# Interface edits in a minibinder against a Bet v I/Major latex protein domain

The target is a Bet v I/Major latex protein domain-containing protein from Magnoliopsida.

Target sequence: MVAGSLSDELVSPVSVGRLWKACVKDAHNLIPKIMPHMISSVEVCEGNGGVGTVKKINFTKEIKGYTYVKDKTVALDDEKFFLKYSLIEGGLIGKKFKSVSIEFKFEEGANGGSVSKMKTEYETIGDAPLSEVEGKEMKENLLSMFKAVEGYLLQNHDAYA

Starting binder sequence: MFEDYFSKEELKEIEEKLKEILGFEPTEEDKKKMIEILKKSKNISEAANGLVDLLKKIFEENGIELPPPSYYLNVAIDIATKFLLRNKN

The predicted pose of the binder on its target:
């Protein structure tokens, strides 16, 4: 069993408040609309958005190897713009990974913009470490969601104002 | 041409990213097709989706196994965002 982490930091001209609402508070509605080639739907299976909320992300056929993942909100702080959630079912859980959790922290940046910090923590099944290719894919998946949301917000100035 | 729609800095970044995911420089014909898609698109999501379809066709025509979708989606979103923010509204 190998434990590890991956992290990324992104600077954006979009404000923290708008990113928080779009990436966190309303993501289950927004993401399927702006990423239809990867995500077909997001279902709220349990809870109402707070800690303990379970969401099922259904993927399109373009995603190979699995059709969905479920995540559970572990921590949510609307004042500090911090979210932590764990993948609890589907995807590579029970195959490659014993556990995966993701953190988002949004901080104010220059000129009304933001700095978004993303961290993935994982434990593997077995003793094989995460390969470079696997690590890149995990980072790219989070980046694609962030970039899609950012692009939407940059083009729709009134959205989530 | 590509350079008419992007800054020099943006163009360098886009070409590096395209070379990374394709393994070669895109042809001028492919770049023209990308611009055609971008010009017809109403929003970033529509533009990115059209670029994804073109990239998948380029992979297929060159006998390249499709990489994970997020790899070329991220490049497509980046190109679409730069284009539409610079050239529309």
């Amino acid at each position: 069993m190998v434990a590890g982490s991956l992290s990324d930091e992104l600077v954006s001209p979009v404000s923290v408040g708008r990113l928080w609402k779009a990436c966190v508070k309303d993501a289950h509605n927004l993401i399927p609309k702006i990423m239809p080639h990867m995500i077909s739907s997001v279902e709220v299976c349990e809870g109402n958005g707070g800690v303990g909320t379970v969401k099922k992300i259904n993927f399109t056929k373009e995603i190979k190897g699995y059709t969905y993942v479920k995540d559970k909100t572990v921590a949510l702080d609307d004042e500090k713009f911090f979210l932590k959630y764990s993948l609890i079912e589907g995807g590579l859980i029970g195959k490659k990974f014993k556990s995966v959790s993701i953190e988002f922290k949004f901080e104010e940046g220059a000129n009304g913009g933001s700095v978004s910090k993303m961290k993935t923590e994982y434990e593997t099944i077995g003793d094989a470490p995460l390969s470079e290719v696997e690590g890149k894919e995990m980072k790219e998946n989070l980046l694609s969601m962030f970039k899609a949301v950012e692009g939407y917000l940059l083009q729709n100035h009134d959205a989530y104002a | 041409m590509f350079e008419d729609y992007f800054s020099k800095e943006e163009l360098k970044e886009i070409e590096e990213k395209l070379k990374e995911i394709l393994g070669f420089e895109p042809t001028e014909e492919d770049k023209k097709k990308m611009i055609e898609i971008l010009k017809k698109s109403k929003n970033i999501s529509e533009a990115a989706n059209g670029l994804v379809d073109l990239l998948k066709k380029i992979f297929e025509e060159n006998g390249i196994e499709l990489p994970p979708p997020s790899y070329y989606l991220n490049v497509a979103i980046d190109i679409a965002t730069k284009f539409l923010l610079r050239n529309k509204n």

All structures and outcomes here are computed predictions, not measurements.

## 1. K42M+S70H+L73N

The mutant K42M+S70H+L73N scores far below the template, meaning the best design so far, initially the starting binder. In the binder's fourth helix, Ser70 hydrogen-bonds to target Asn141, and both Ser70 and Leu73 rest against target Met38; binder loop residue Lys42 only grazes target Gln155. The mutant cannot be placed reliably. Histidine may crowd the serine's site and asparagine may suit methionine poorly, but these effects are not separable.

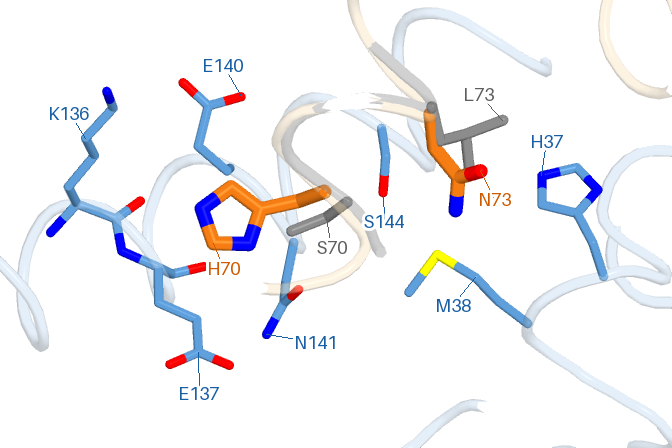
S70H and L73N overlaid on the template's pose, with old side chains gray, new ones orange and target residues, including Met38 and Asn141, blue. The close-ups each come from a single predicted structure, whose polar contacts are dashed; a bond that most other predictions lack is treated as absent in the text.

## 2. L85G

L85G scores far below the template. Binder Leu85, late in helix 4, lies against target Leu154, and with glycine no dependable pose emerges. Glycine removes this hydrophobic pairing and probably also destabilizes the helix.

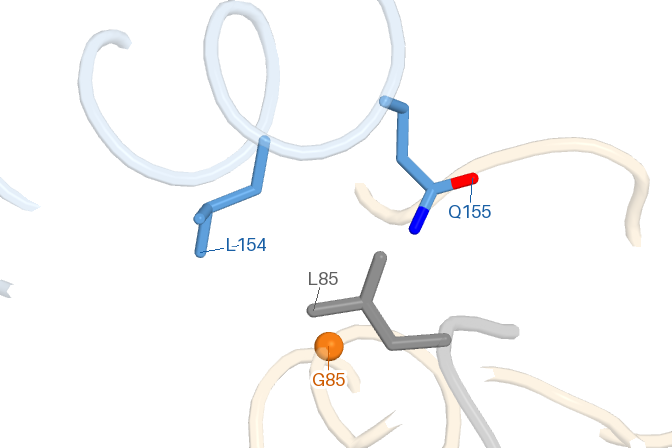
L85G beside target Leu154 and Gln155.

## 3. L73R

With L73R alone, the design scores far below the template. Binder Leu73 offers target Met38 a nonpolar partner, whereas the arginine mutant has no well-defined placement. A long, charged side chain is probably hard to accommodate against this methionine.

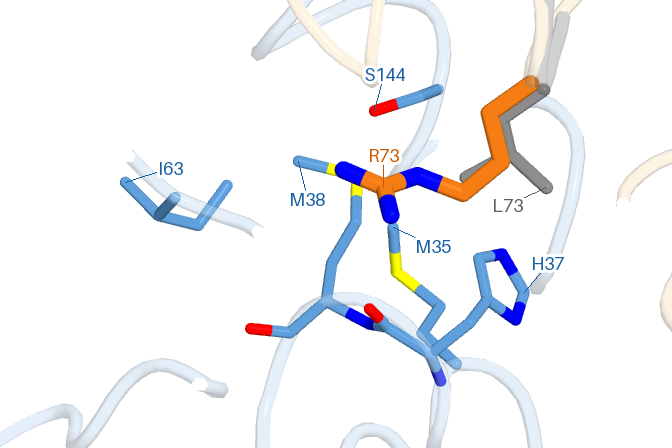
L73R overlaid on the template's pose, near target Met35, His37 and Met38.

## 4. N43S+P69N

N43S+P69N scores far below the template. Binder loop residue Asn43 merely brushes target Gln155, while Pro69, at the start of helix 4, meets target Glu62 and Ile63. The mutant's pose is uncertain. Losing the nonpolar proline ring seems the likelier cause, although neither edit is tested alone.

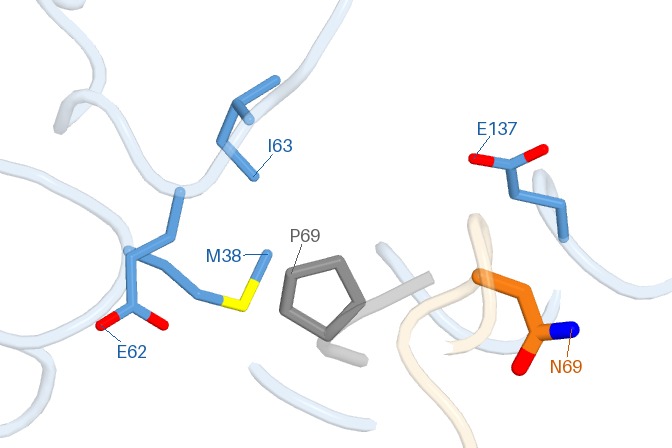
P69N overlaid on the template's pose, near target Met38, Glu62 and Ile63.

## 5. N49S+P69L

N49S+P69L scores above the template, and both edits are carried forward. Binder Leu69 keeps proline's contacts with target Glu62 and Ile63 and extends to His37 and Met38, while binder Ser70 loses touch with that methionine. In binder helix 3, Ser49 hydrogen-bonds to target His37, which Asn49 hardly reached, and binder Asp53 gains a bond to it too. Wider hydrophobic coverage, the new bonds or both may explain the gain.

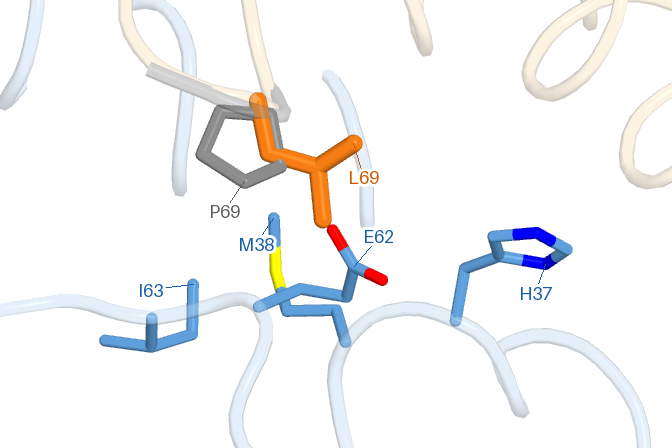
P69L among target His37, Met38, Glu62 and Ile63.

## 6. N43L+K56Y+N74Y

The triple mutant N43L+K56Y+N74Y scores far below the template. In binder helix 4, Asn74 hydrogen-bonds to the backbones and side chains of target Glu140 and Ser144; tyrosine instead leans on target Glu140, Leu143 and Lys147. In binder helix 3, Tyr56 gives up lysine's salt bridge to target Glu62 and finds no stable partner, while position 43 stays peripheral. The added bulk apparently cannot replace the lost polar interactions.

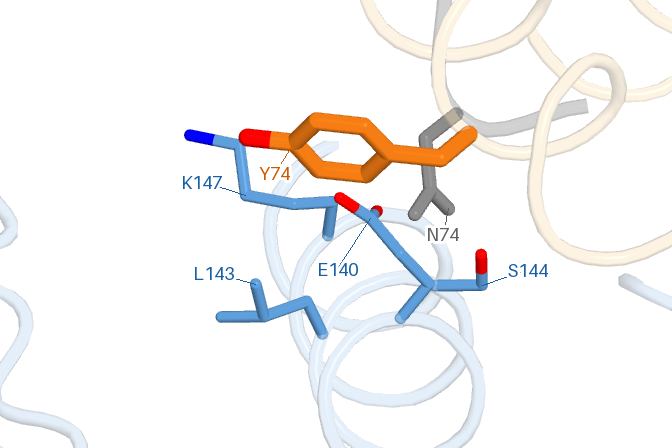
N74Y beside target Glu140, Leu143, Ser144 and Lys147.

## 7. L69P+S70N

L69P+S70N scores far below the template. It removes the binder leucine spanning target His37, Met38, Glu62 and Ile63, along with the serine bonded to target Asn141, and leaves no trustworthy pose. Since the starting binder docks with Pro69, suspicion falls on Asn70 or the combination.

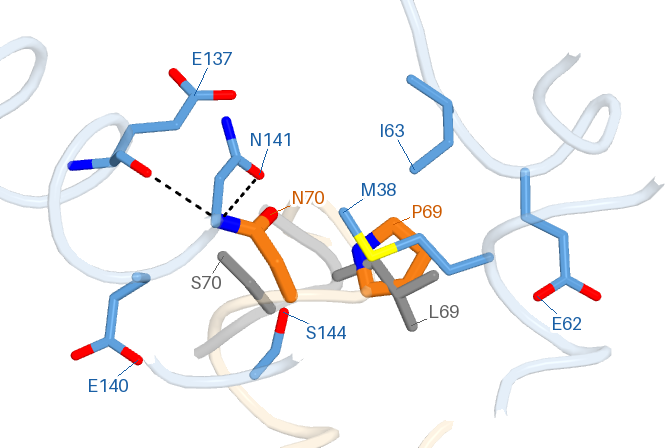
L69P and S70N near target Met38, Ile63 and Asn141.

## 8. P68H

P68H scores about level with the template and is not retained. In the binder loop before helix 4, histidine touches target Glu137 just as proline does, although binder Asn74 loses its bond to the target Ser144 side chain. This loop position seems not to require proline.

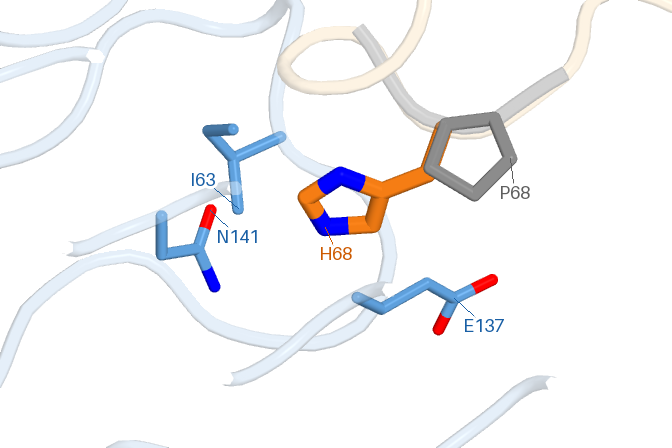
P68H near target Ile63, Glu137 and Asn141.

## 9. K42Y+S70E

With K42Y+S70E, the design scores far below the template. Binder Lys42 has little contact to lose, but Ser70 fits against target Glu140 and Asn141. No reliable pose is found. A glutamate at binder position 70 would plausibly be crowded, and repelled by target Glu137 and Glu140, though the tyrosine may contribute.

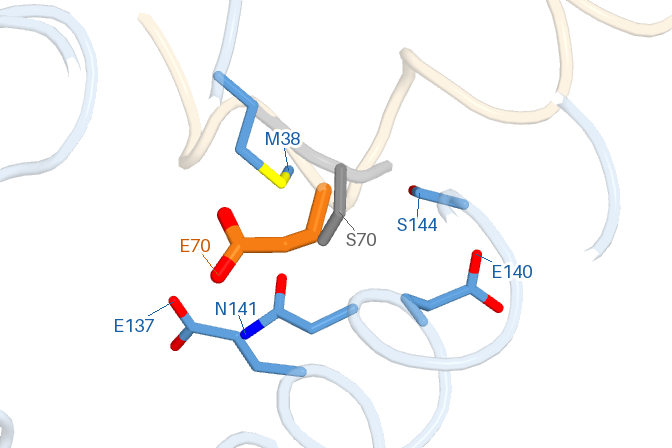
S70E overlaid on the template's pose, near target Glu137, Glu140 and Asn141.

## 10. S49T+S70N

S49T+S70N scores far below the template. Binder Thr49 touches target His37 without serine's hydrogen bond. Binder Asn70 still bonds to target Asn141 but no longer packs against it, and the adjacent binder Tyr71 loses its packing with target Glu137 and Glu140. Even modest enlargement of one or both serines appears to disturb the fit.

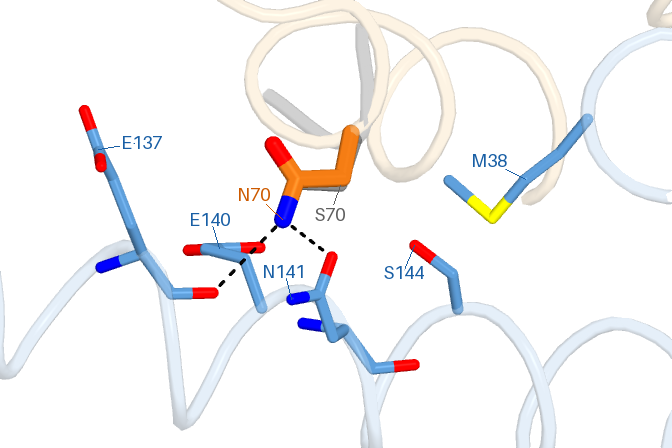
S70N among target Glu137, Glu140 and Asn141.

## 11. L69D+Y71R+L73G

The mutant L69D+Y71R+L73G scores far below the template. It strips binder helix 4 of both leucines contacting target Met38 and of the ring lying along target Lys136, Glu137 and Glu140. Its placement is unresolved, probably reflecting lost nonpolar surface and perhaps repulsion between binder Asp69 and target Glu62.

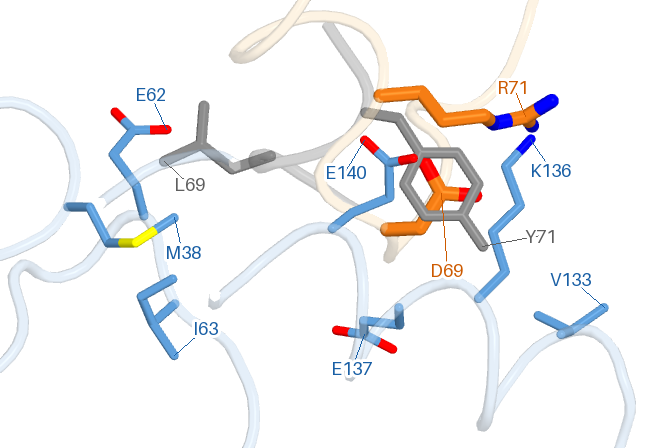
L69D and Y71R overlaid on the template's pose, near target Met38, Glu62, Lys136 and Glu137.

## 12. E20R+P68S+I77V

E20R+P68S+I77V scores far below the template. In binder helix 1, Arg20 forms a salt bridge with target Glu140 but brings positive charge near target Lys136, which glutamate complemented. Binder Ser68 leaves target Glu137 for the backbone of target Lys64. In binder helix 4, the shorter Val77 keeps target Ala148 but loses Lys147, and binder Ser70 loses its bond to target Asn141. The new contacts seem not to repay these losses.

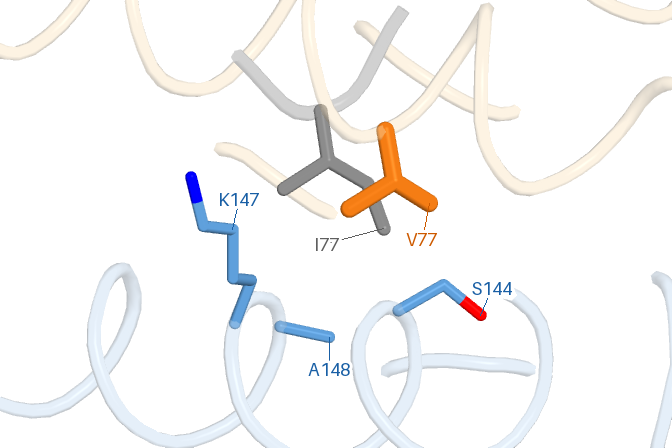
I77V beside target Ser144, Lys147 and Ala148.

## 13. L69W

L69W scores above the template and replaces it. Binder Trp69 retains target Met38 and Ile63, gives up His37 and Glu62, and reaches Asn141. The gain comes despite lost hydrogen bonds from binder Ser49 to target His37 and from binder Asn74 to the target Ser144 side chain. The broad indole probably helps by bridging the target's loops and its neighboring helix.

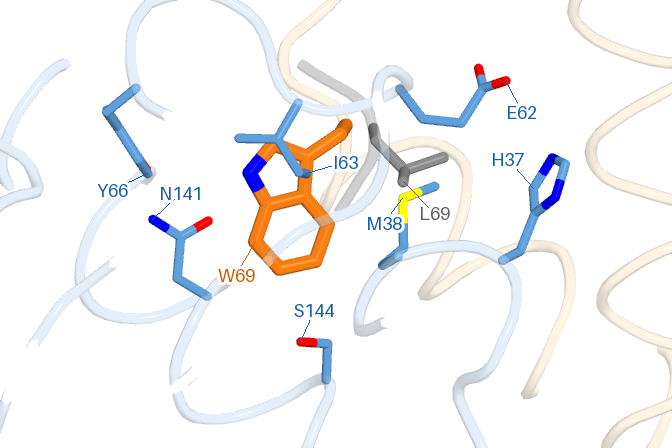
L69W among target Met38, Ile63, Tyr66 and Asn141.

## 14. S45A+L84H+N89E

S45A+L84H+N89E scores above the template, and all three edits are kept. In binder helix 3, Ala45 stays against target Ile34 without serine's bond to its backbone. In binder helix 4, His84 packs with and hydrogen-bonds to target Gln155, which Leu84 only skimmed; the terminal Glu89 makes marginal contact. Binder Trp69 now reaches target Ser144, and binder Asn74 regains its bond there. His84 is a plausible contributor, but no edit is isolated.

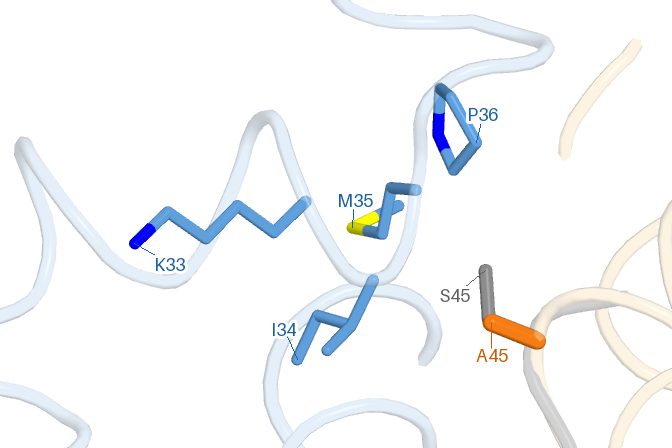
S45A beside target Lys33, Ile34, Met35 and Pro36.

## 15. I77E

The single edit I77E scores far below the template. Binder Ile77 covers target Lys147 and Ala148; glutamate keeps only the alanine and forms no salt bridge with the lysine. Binder Asn74 also loses a bond to target Ser144. The site seems to favor nonpolar packing along the lysine's hydrocarbon stem over an opposite charge.

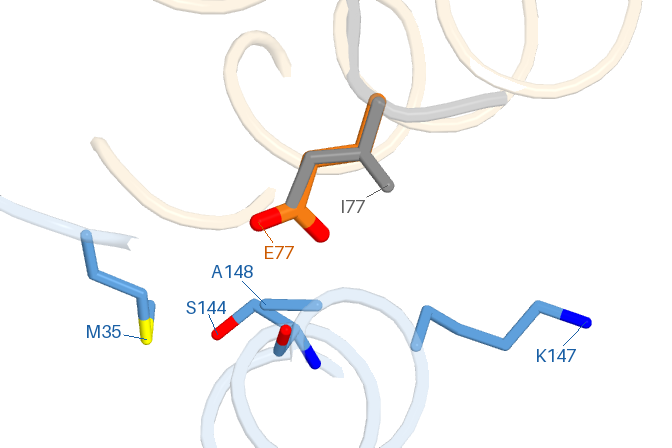
I77E near target Ser144, Lys147 and Ala148.

## 16. A45Q+V52L

A45Q+V52L scores far below the template. In binder helix 3, Ala45 and Val52 sit against target Ile34 and His37, respectively. The mutant docks differently, with its Gln45 at target Pro13, Val14 and Ser15 and its Leu52 at target Leu154. The original arrangement may lack room for one or both larger side chains.

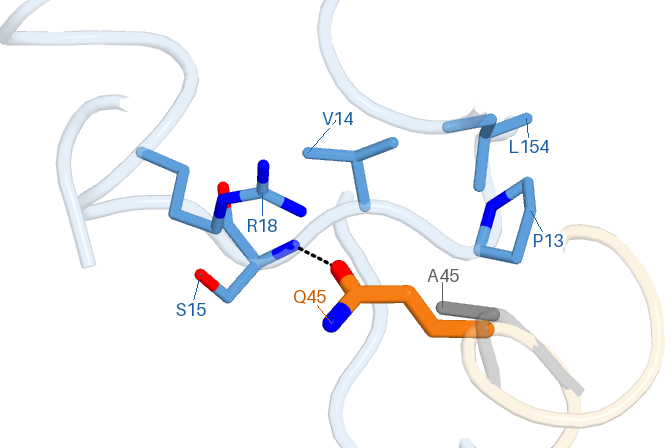
A45Q near target Pro13, Val14 and Ser15, with the template overlaid on the mutant's pose.

## 17. S49L+W69Y

S49L+W69Y scores below the template. Binder Tyr69 contacts target Met38 and Glu62 but loses Ile63, Asn141 and Ser144. Binder Leu49 settles against target His37, while binder Val52 and Asp53 lose that histidine and Ala45 loses target Ile34. A new salt bridge from binder Asp78 to target Lys147 apparently cannot offset the smaller ring, the disturbed helix 3 contacts or both.

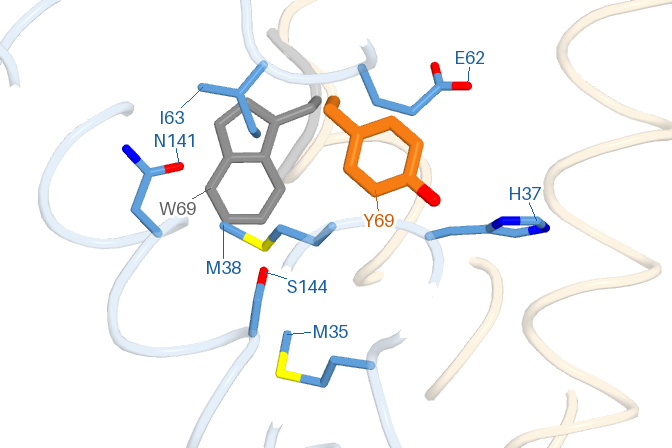
W69Y among target Met38, Glu62, Ile63 and Asn141.

## The resulting design and the target's preferences

The best design is mutant 14, which carries S45A+N49S+P69W+L84H+N89E relative to the starting binder. It scores far above the start, and its interface is predicted with confidence.

Final binder sequence: MFEDYFSKEELKEIEEKLKEILGFEPTEEDKKKMIEILKKSKNIAEAASGLVDLLKKIFEENGIELPPWSYYLNVAIDIATKFHLRNKE

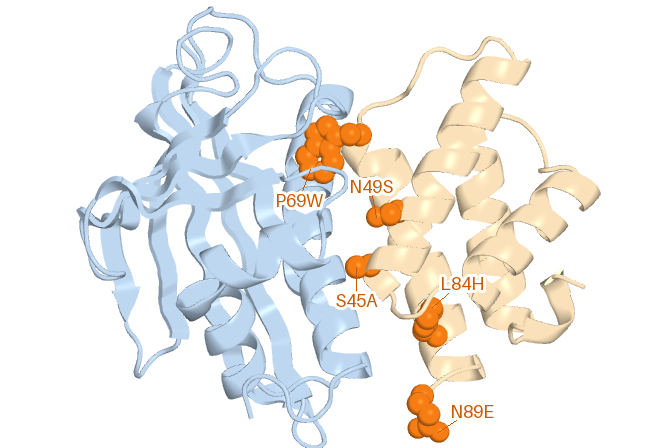
The final complex, with the target pale blue, the binder pale orange and side chains that differ from the start as orange spheres.

The predictions favor an interface built on binder helix 4. Single edits give the clearest evidence: tryptophan over leucine at position 69, spanning target Met38, Ile63 and Asn141; leucine at 73 against target Met38; isoleucine at 77 against target Lys147 and Ala148; and leucine at 85 against target Leu154.

Combined edits suggest, less firmly, a small hydrogen-bonding serine at binder position 70 for target Asn141, an aromatic ring at 71, and asparagine at 74 for target Glu140 and Ser144. Around this core, the favored binder keeps compact residues at 45, 49 and 52, and pairs its Asp53, Lys56 and His84 with target His37, Glu62 and Gln155, respectively. Binder position 68 tolerates histidine.

The predictions disfavor arginine at binder position 73, glutamate at 77 and glycine at 85, as well as every tested combination that enlarges Ser70. New contacts alone are a poor guide: mutants that gain a salt bridge while losing established packing still score below their templates.